# Substitutions in a minibinder against a DUF4286 domain-containing protein

The target is a DUF4286 domain-containing protein from the Bacteroidota/Chlorobiota group.

Target sequence: MKIIYNVTVSIDHDVQAEWLTWMKVDHIPAVLATGCFLEAKLSKILAEESGGLAYSIQYLCQDADTLEMYQEKHAPELQNIHHAKYLGKYAAFRTILRVEEVFKK

Starting binder sequence: QIPRFTPDSRATTTLGDDRLTISRDDDTLTFRMEEGDGEAAIYRVKNVLEIIEIDPSEIRDLAQARHIARLIAQQHASGDPDAFSETVERR

Computed backbone of the complex, before any changes:
Amino acid sequence: MKIIYNVTVSIDHDVQAEWLTWMKVDHIPAVLATGCFLEAKLSKILAEESGGLAYSIQYLCQDADTLEMYQEKHAPELQNIHHAKYLGKYAAFRTILRVEEVFKK
Amino acid sequence: QIPRFTPDSRATTTLGDDRLTISRDDDTLTFRMEEGDGEAAIYRVKNVLEIIEIDPSEIRDLAQARHIARLIAQQHASGDPDAFSETVERR
């Protein structure tokens, strides 16, 4: 069963444009370069913006074992890079979802 | 190393003069946001059934904590009007 690793990021208004460019050009590609994920979807979350802007990055993973390997081998380094760059200017939460069914049309 | 909020988990952090407590009891995630010695805002999000990871060290202040709590609530909104609540408590 495929897994979605969803990362929701609240990002401060004054760094959002720079952060978004860096996410698209550098960070998301670096996560994909680990080989652990089949794809990533970056979405703007349509919500109240008084506390910041919000984005979702949904990483699709082949299975739970692959996600566990990512969490063990790769996530600390990649999360530390993001944290070092944007400390004090972002907060996030992460949810792990199992794909039960995909409906198309 | 990001903390997972499984049932019966709790984390408290100090944000200057303010305090943030994040706790989970079964399927309810609670953000207790204490502003100095004054009001506390208590945000409760129900129907949190999945693994959720929050690193309190990322949260700089109560405004950011409030934003995170509201985003979690939005992700768990499913037409249940009781799935999210906010109360205000003095002292």

All structures and effects on binding are computed rather than measured, and reflect a prediction model's assessment of the interface.

## H67Q and S78G

In the starting binder, the first parent, helix residue H67 hydrogen-bonds to target S10 and the backbone of target G51 and G52. Loop residue S78 makes no stable contact. Together, H67Q and S78G are predicted to be neutral, and neither is kept. Q67 preserves the bonds to target S10 and G52 and reaches the backbone of target E48, suggesting that an amide can fill histidine's polar role.

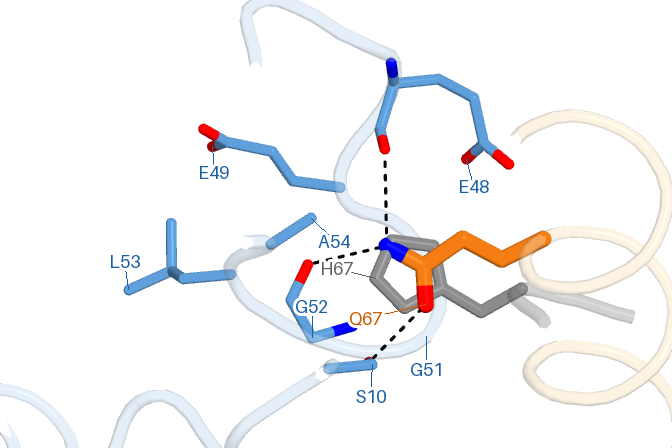
H67Q, with the old side chain gray, the new one orange and target residues, including S10, E48 and G52, blue. Each close-up shows one of several predicted models, with close polar atoms joined by dashes; the description keeps to bonds found in a majority of the models.

## R4E and E50L

These substitutions alter loop residues R4, which grazes target Q71 and I96, and E50, which rests against target T95. The design ranks far worse than the parent. E4 has no lasting contact and L50 only brushes target L97. Lost packing may contribute, but the two effects cannot be separated.

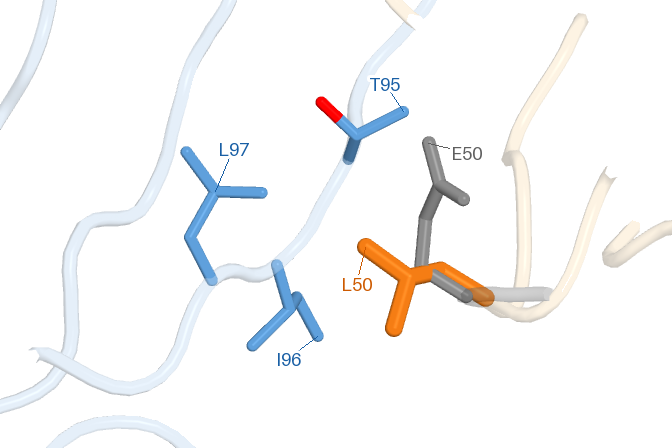
E50L beside target T95, I96 and L97.

## I2V and I68R

Binder I2 lies in a loop against target R94, while helix residue I68 covers target A91, A92 and F93. The predicted effect of I2V with I68R is strongly negative. No reliable binding arrangement emerges. Burying a charge in a hydrophobic patch is a plausible cause, although I2V may contribute.

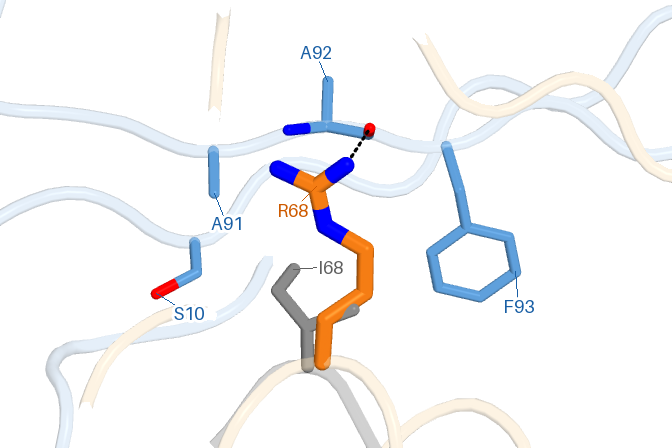
I68R with target S10, A91, A92 and F93.

## I72M and Q74V

On the binder helix, I72 contacts target F93 and Q74 hydrogen-bonds to the backbone of target L46. The substituted design underperforms in silico. M72 still meets target F93, but binder I52 no longer does, and V74 only skims target I45 and A47. Valine's side chain cannot hydrogen-bond, which may explain part of the decline.

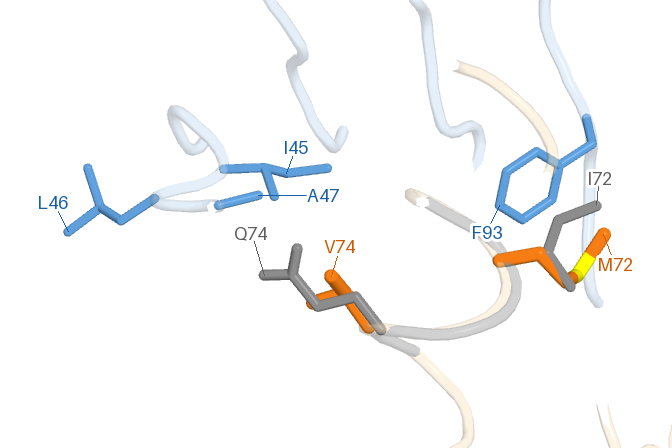
Q74V and I72M near target I45, L46, A47 and F93.

## E58A and R60K

Loop residue E58 hydrogen-bonds to target Y90 and the backbone of target A92, and pairs with target R94. Nearby, binder R60 forms a salt bridge with target D12. E58A with R60K is predicted to be strongly deleterious. Both salt bridges disappear, the binder shifts, and its E53 loses a backbone bond to target R94. This loop's charged groups probably help position the binder.

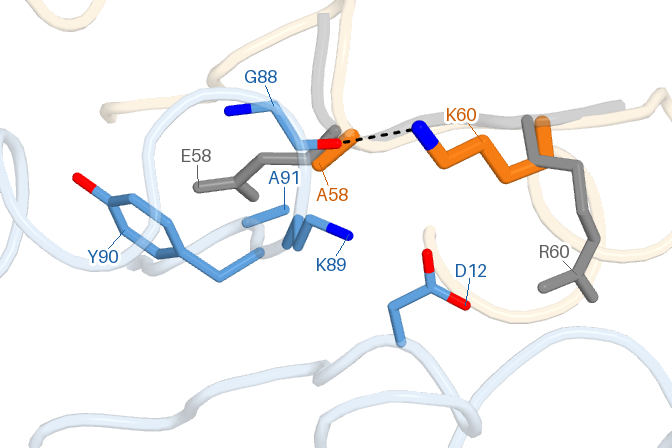
E58A and R60K near target D12, G88 and Y90, with the old binder laid onto the new pose.

## I2A and E58A

These substitutions trim binder I2, which contacts target R94, and E58, which bonds to target Y90, A92 and R94. The design ranks far worse and cannot be placed with confidence. Removing two partners of target R94 may destabilize this edge of the interface.

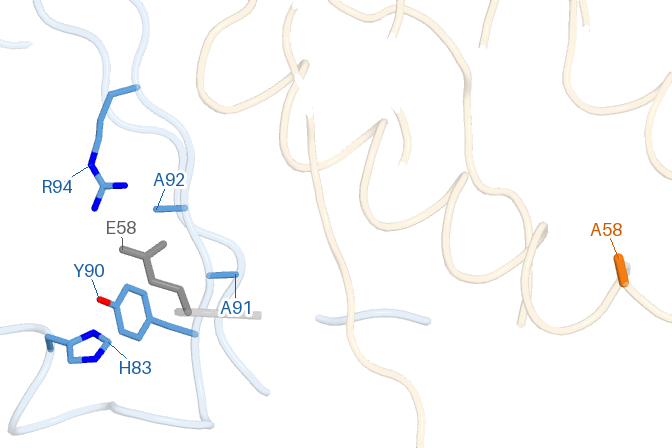
E58A near target Y90, A92 and R94, with the variant laid onto the parent's pose.

## L49P and H67Q

Loop residue L49 has no stable target contact, while H67 bonds to target S10, G51 and G52. With L49P and H67Q, the design outperforms the parent in silico by a wide margin and replaces it. P49 lies against target T95 and L97, binder I51 gains target I96, and Q67 bonds to target S10, E48 and G52. Since H67Q was neutral alongside S78G, proline may be shaping the loop favorably, but it is not tested alone.

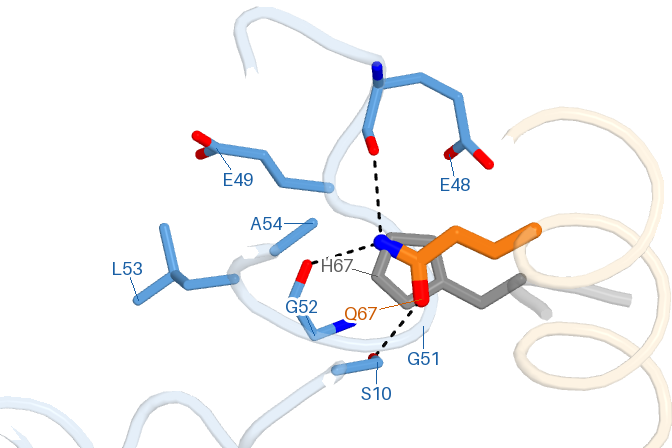
H67Q among target S10, E48, G51 and G52.

## E53Q and I59V

Strand residue E53 pairs backbone to backbone with target R94, and loop residue I59 grazes target A91. E53Q with I59V ranks about level with the parent, which is retained. Q53 keeps the bond and also rests against target R94. The tolerance probably arises because the pairing uses main-chain atoms.

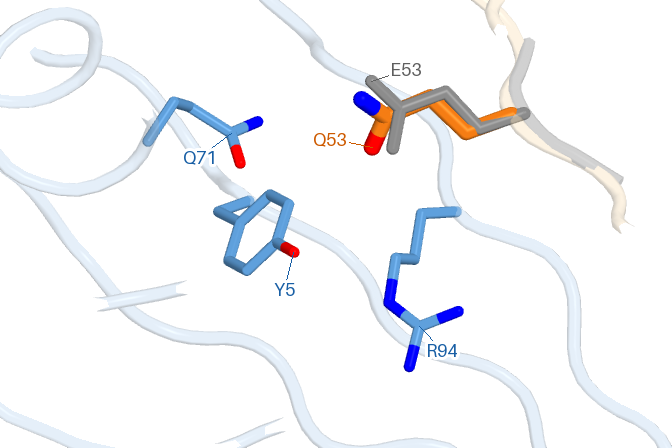
E53Q with target Y5, Q71 and R94.

## I2L and R60Q

In the parent, I2 contacts target R94, while R60 pairs with target D12 and bonds to the backbone of target G51. I2L with R60Q is predicted to be neutral and is not carried forward. L2 touches target Q79 and R94, and Q60 hydrogen-bonds to target D12, so an uncharged polar partner may suffice there.

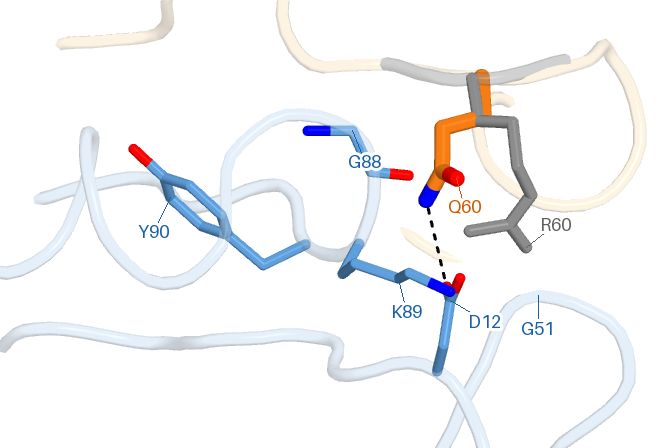
R60Q near target D12, G88 and K89.

## A63Y and Q64E

Helix residue A63 brushes target S50 and G51, while Q64 bonds to the backbone of target G51 and contacts target A91. The predicted effect of this pair is strongly negative. Y63 meets target G51, E64 sits near target D12, and binder Q67 loses its bonds to target S10 and E48. Repulsion between the acids is a likely factor, and tyrosine's bulk may be another.

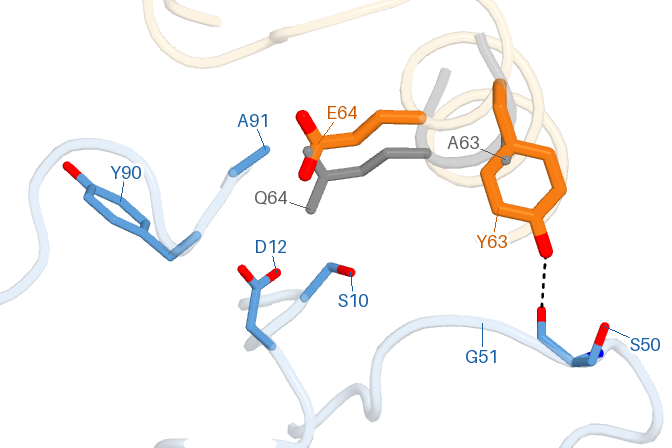
Q64E and A63Y near target D12, S50, G51 and A91.

## E53P and Q75F

Binder E53 supplies the backbone bond to target R94, and helix residue Q75 hydrogen-bonds to target T8 and contacts target F93. With E53P and Q75F, the design underperforms heavily in silico. P53 merely touches target R94, and F75 meets target N6. Proline lacks a backbone NH and phenylalanine lacks a polar tip, so the lost bonds plausibly account for the result.

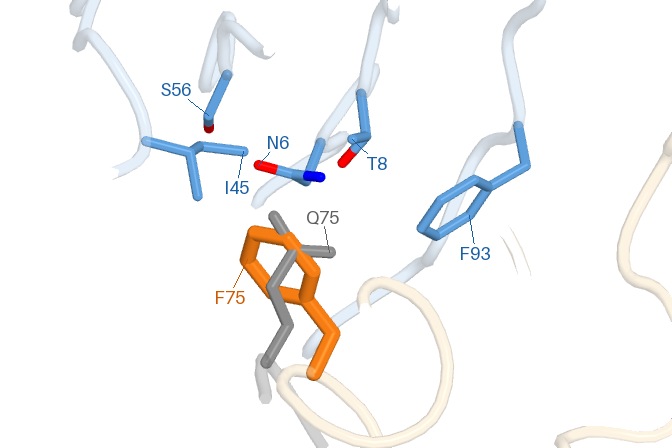
Q75F with target N6, T8, I45 and F93.

## S9T and L62Q

Neither binder S9, in the first strand, nor L62, in the helix, contacts the target consistently. S9T with L62Q is predicted to be beneficial, and this design becomes the parent. The new residues also lack stable contacts. Elsewhere, binder I54 gains target F93 as Q75 loses it, and R60 moves its backbone bond from target G51 to G88. These rearrangements do not clearly explain the gain.

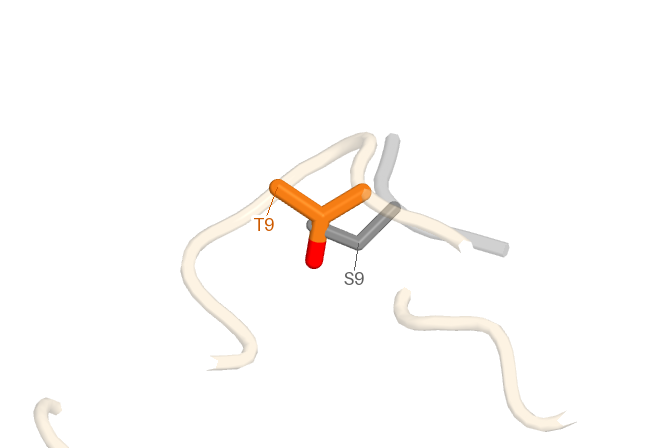
S9T, with no target residue close enough to draw.

## R4F and Q64R

Binder R4 now grazes target I96, and Q64 lies against target G51. R4F with Q64R ranks worse. F4 makes no stable contact, while R64 bonds to target S10 and forms a salt bridge with target D12. Binder R60 loses its own bridge to that aspartate, so the new arginine may simply displace an existing partner.

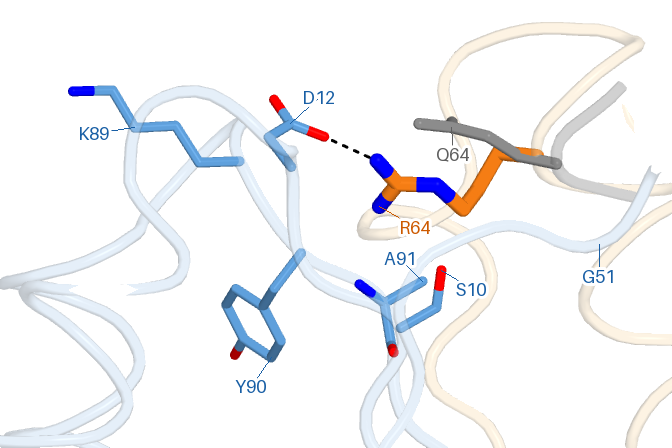
Q64R near target S10, D12, Y90 and A91.

## E58S and R60L

Binder E58 bonds to target Y90 and A92, and R60 to target D12 and G88. The two substitutions are predicted to be strongly deleterious. S58 retains only packing against target Y90, and L60 contacts target L87. A short hydroxyl and a hydrocarbon side chain apparently cannot sustain the loop's polar network.

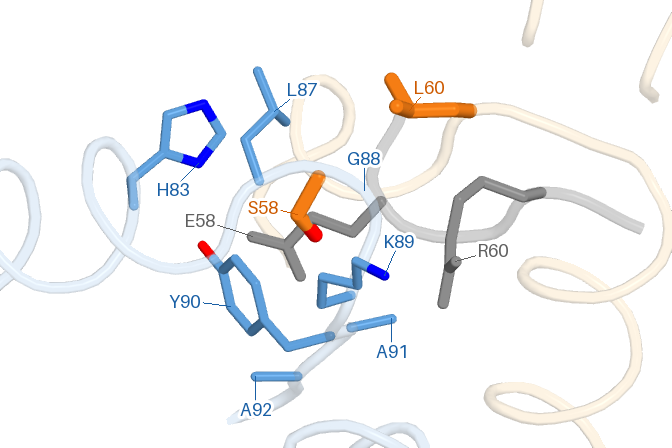
E58S and R60L with target L87, G88, Y90 and A92.

## Q64T and Q75M

On the helix, Q64 contacts target G51, while Q75 bonds to target T8 and touches target I45. The predicted effect of Q64T with Q75M is negative. T64 only skims target A91, and M75 keeps target I45 but loses the hydrogen bond. Both reach and polarity may matter here.

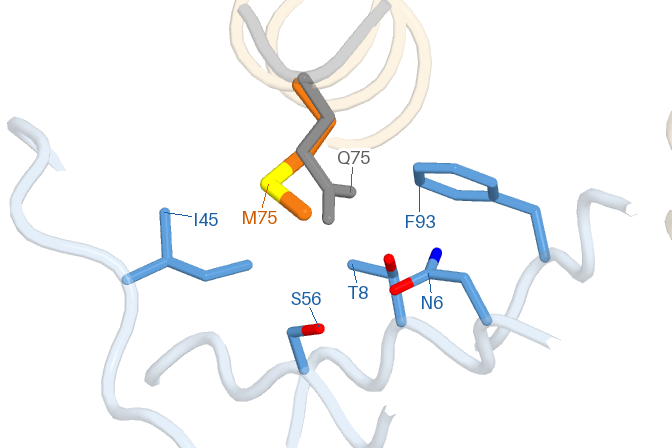
Q75M beside target T8, I45 and F93.

## I51L and A63L

Strand residue I51 rests against target I96, and helix residue A63 grazes target G51. I51L with A63L leaves the ranking essentially unchanged, and the parent stands. L51 keeps its packing and adds a backbone bond to target I96, while L63 brushes target S50. Both positions appear to tolerate leucine.

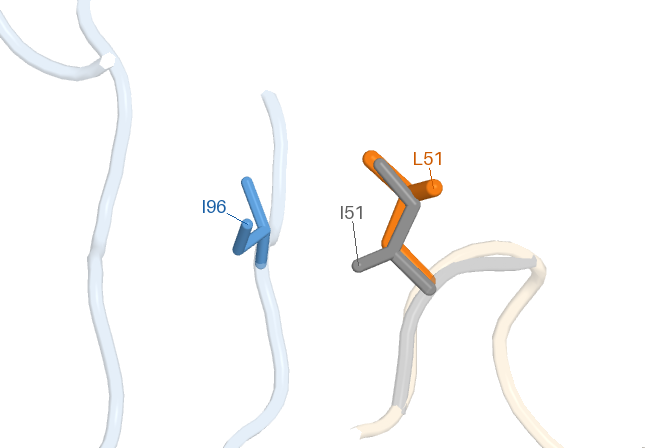
I51L against target I96.

## Final design and interface preferences

The best design carries S9T, L49P, L62Q and H67Q. It ranks far better than the start, and its interface is predicted with confidence.

Final binder sequence: QIPRFTPDTRATTTLGDDRLTISRDDDTLTFRMEEGDGEAAIYRVKNVPEIIEIDPSEIRDQAQARQIARLIAQQHASGDPDAFSETVERR

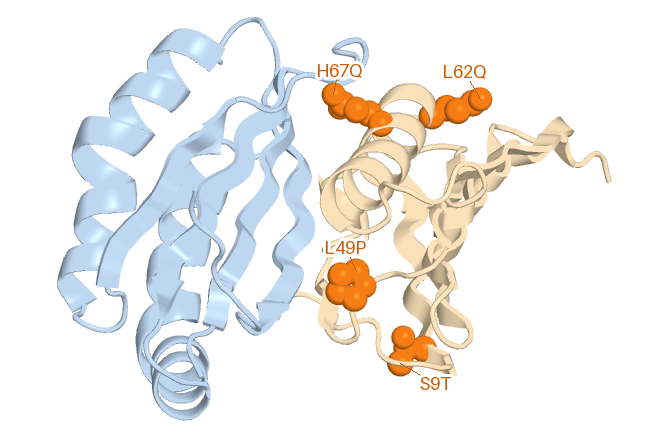
The final complex, with the target pale blue, the binder pale orange and side chains that differ from the start as orange spheres.

Because all substitutions come in pairs, preferences at single positions are inferences. The predictions favor a hydrophobic helix face, with binder I68, L71 and I72 joining I54 around target F93. Glutamines at binder positions 67, 74 and 75 border this patch, bonding to target S10, L46 and T8, respectively. Along target R94 to I96, the favored binder has proline at 49, aliphatic residues at 2, 51 and 52, and a backbone free to pair at 53. Its loop does best with glutamate at 58 for target Y90 and A92, and arginine or glutamine at 60 for target D12.

The predictions disfavor designs with a charge at binder position 68 or 64, proline at 53, a shortened side chain at 58, or nonpolar replacements at 60, 74 and 75. Both designs that replace binder R4 also rank worse, although its sparse contacts do not explain why.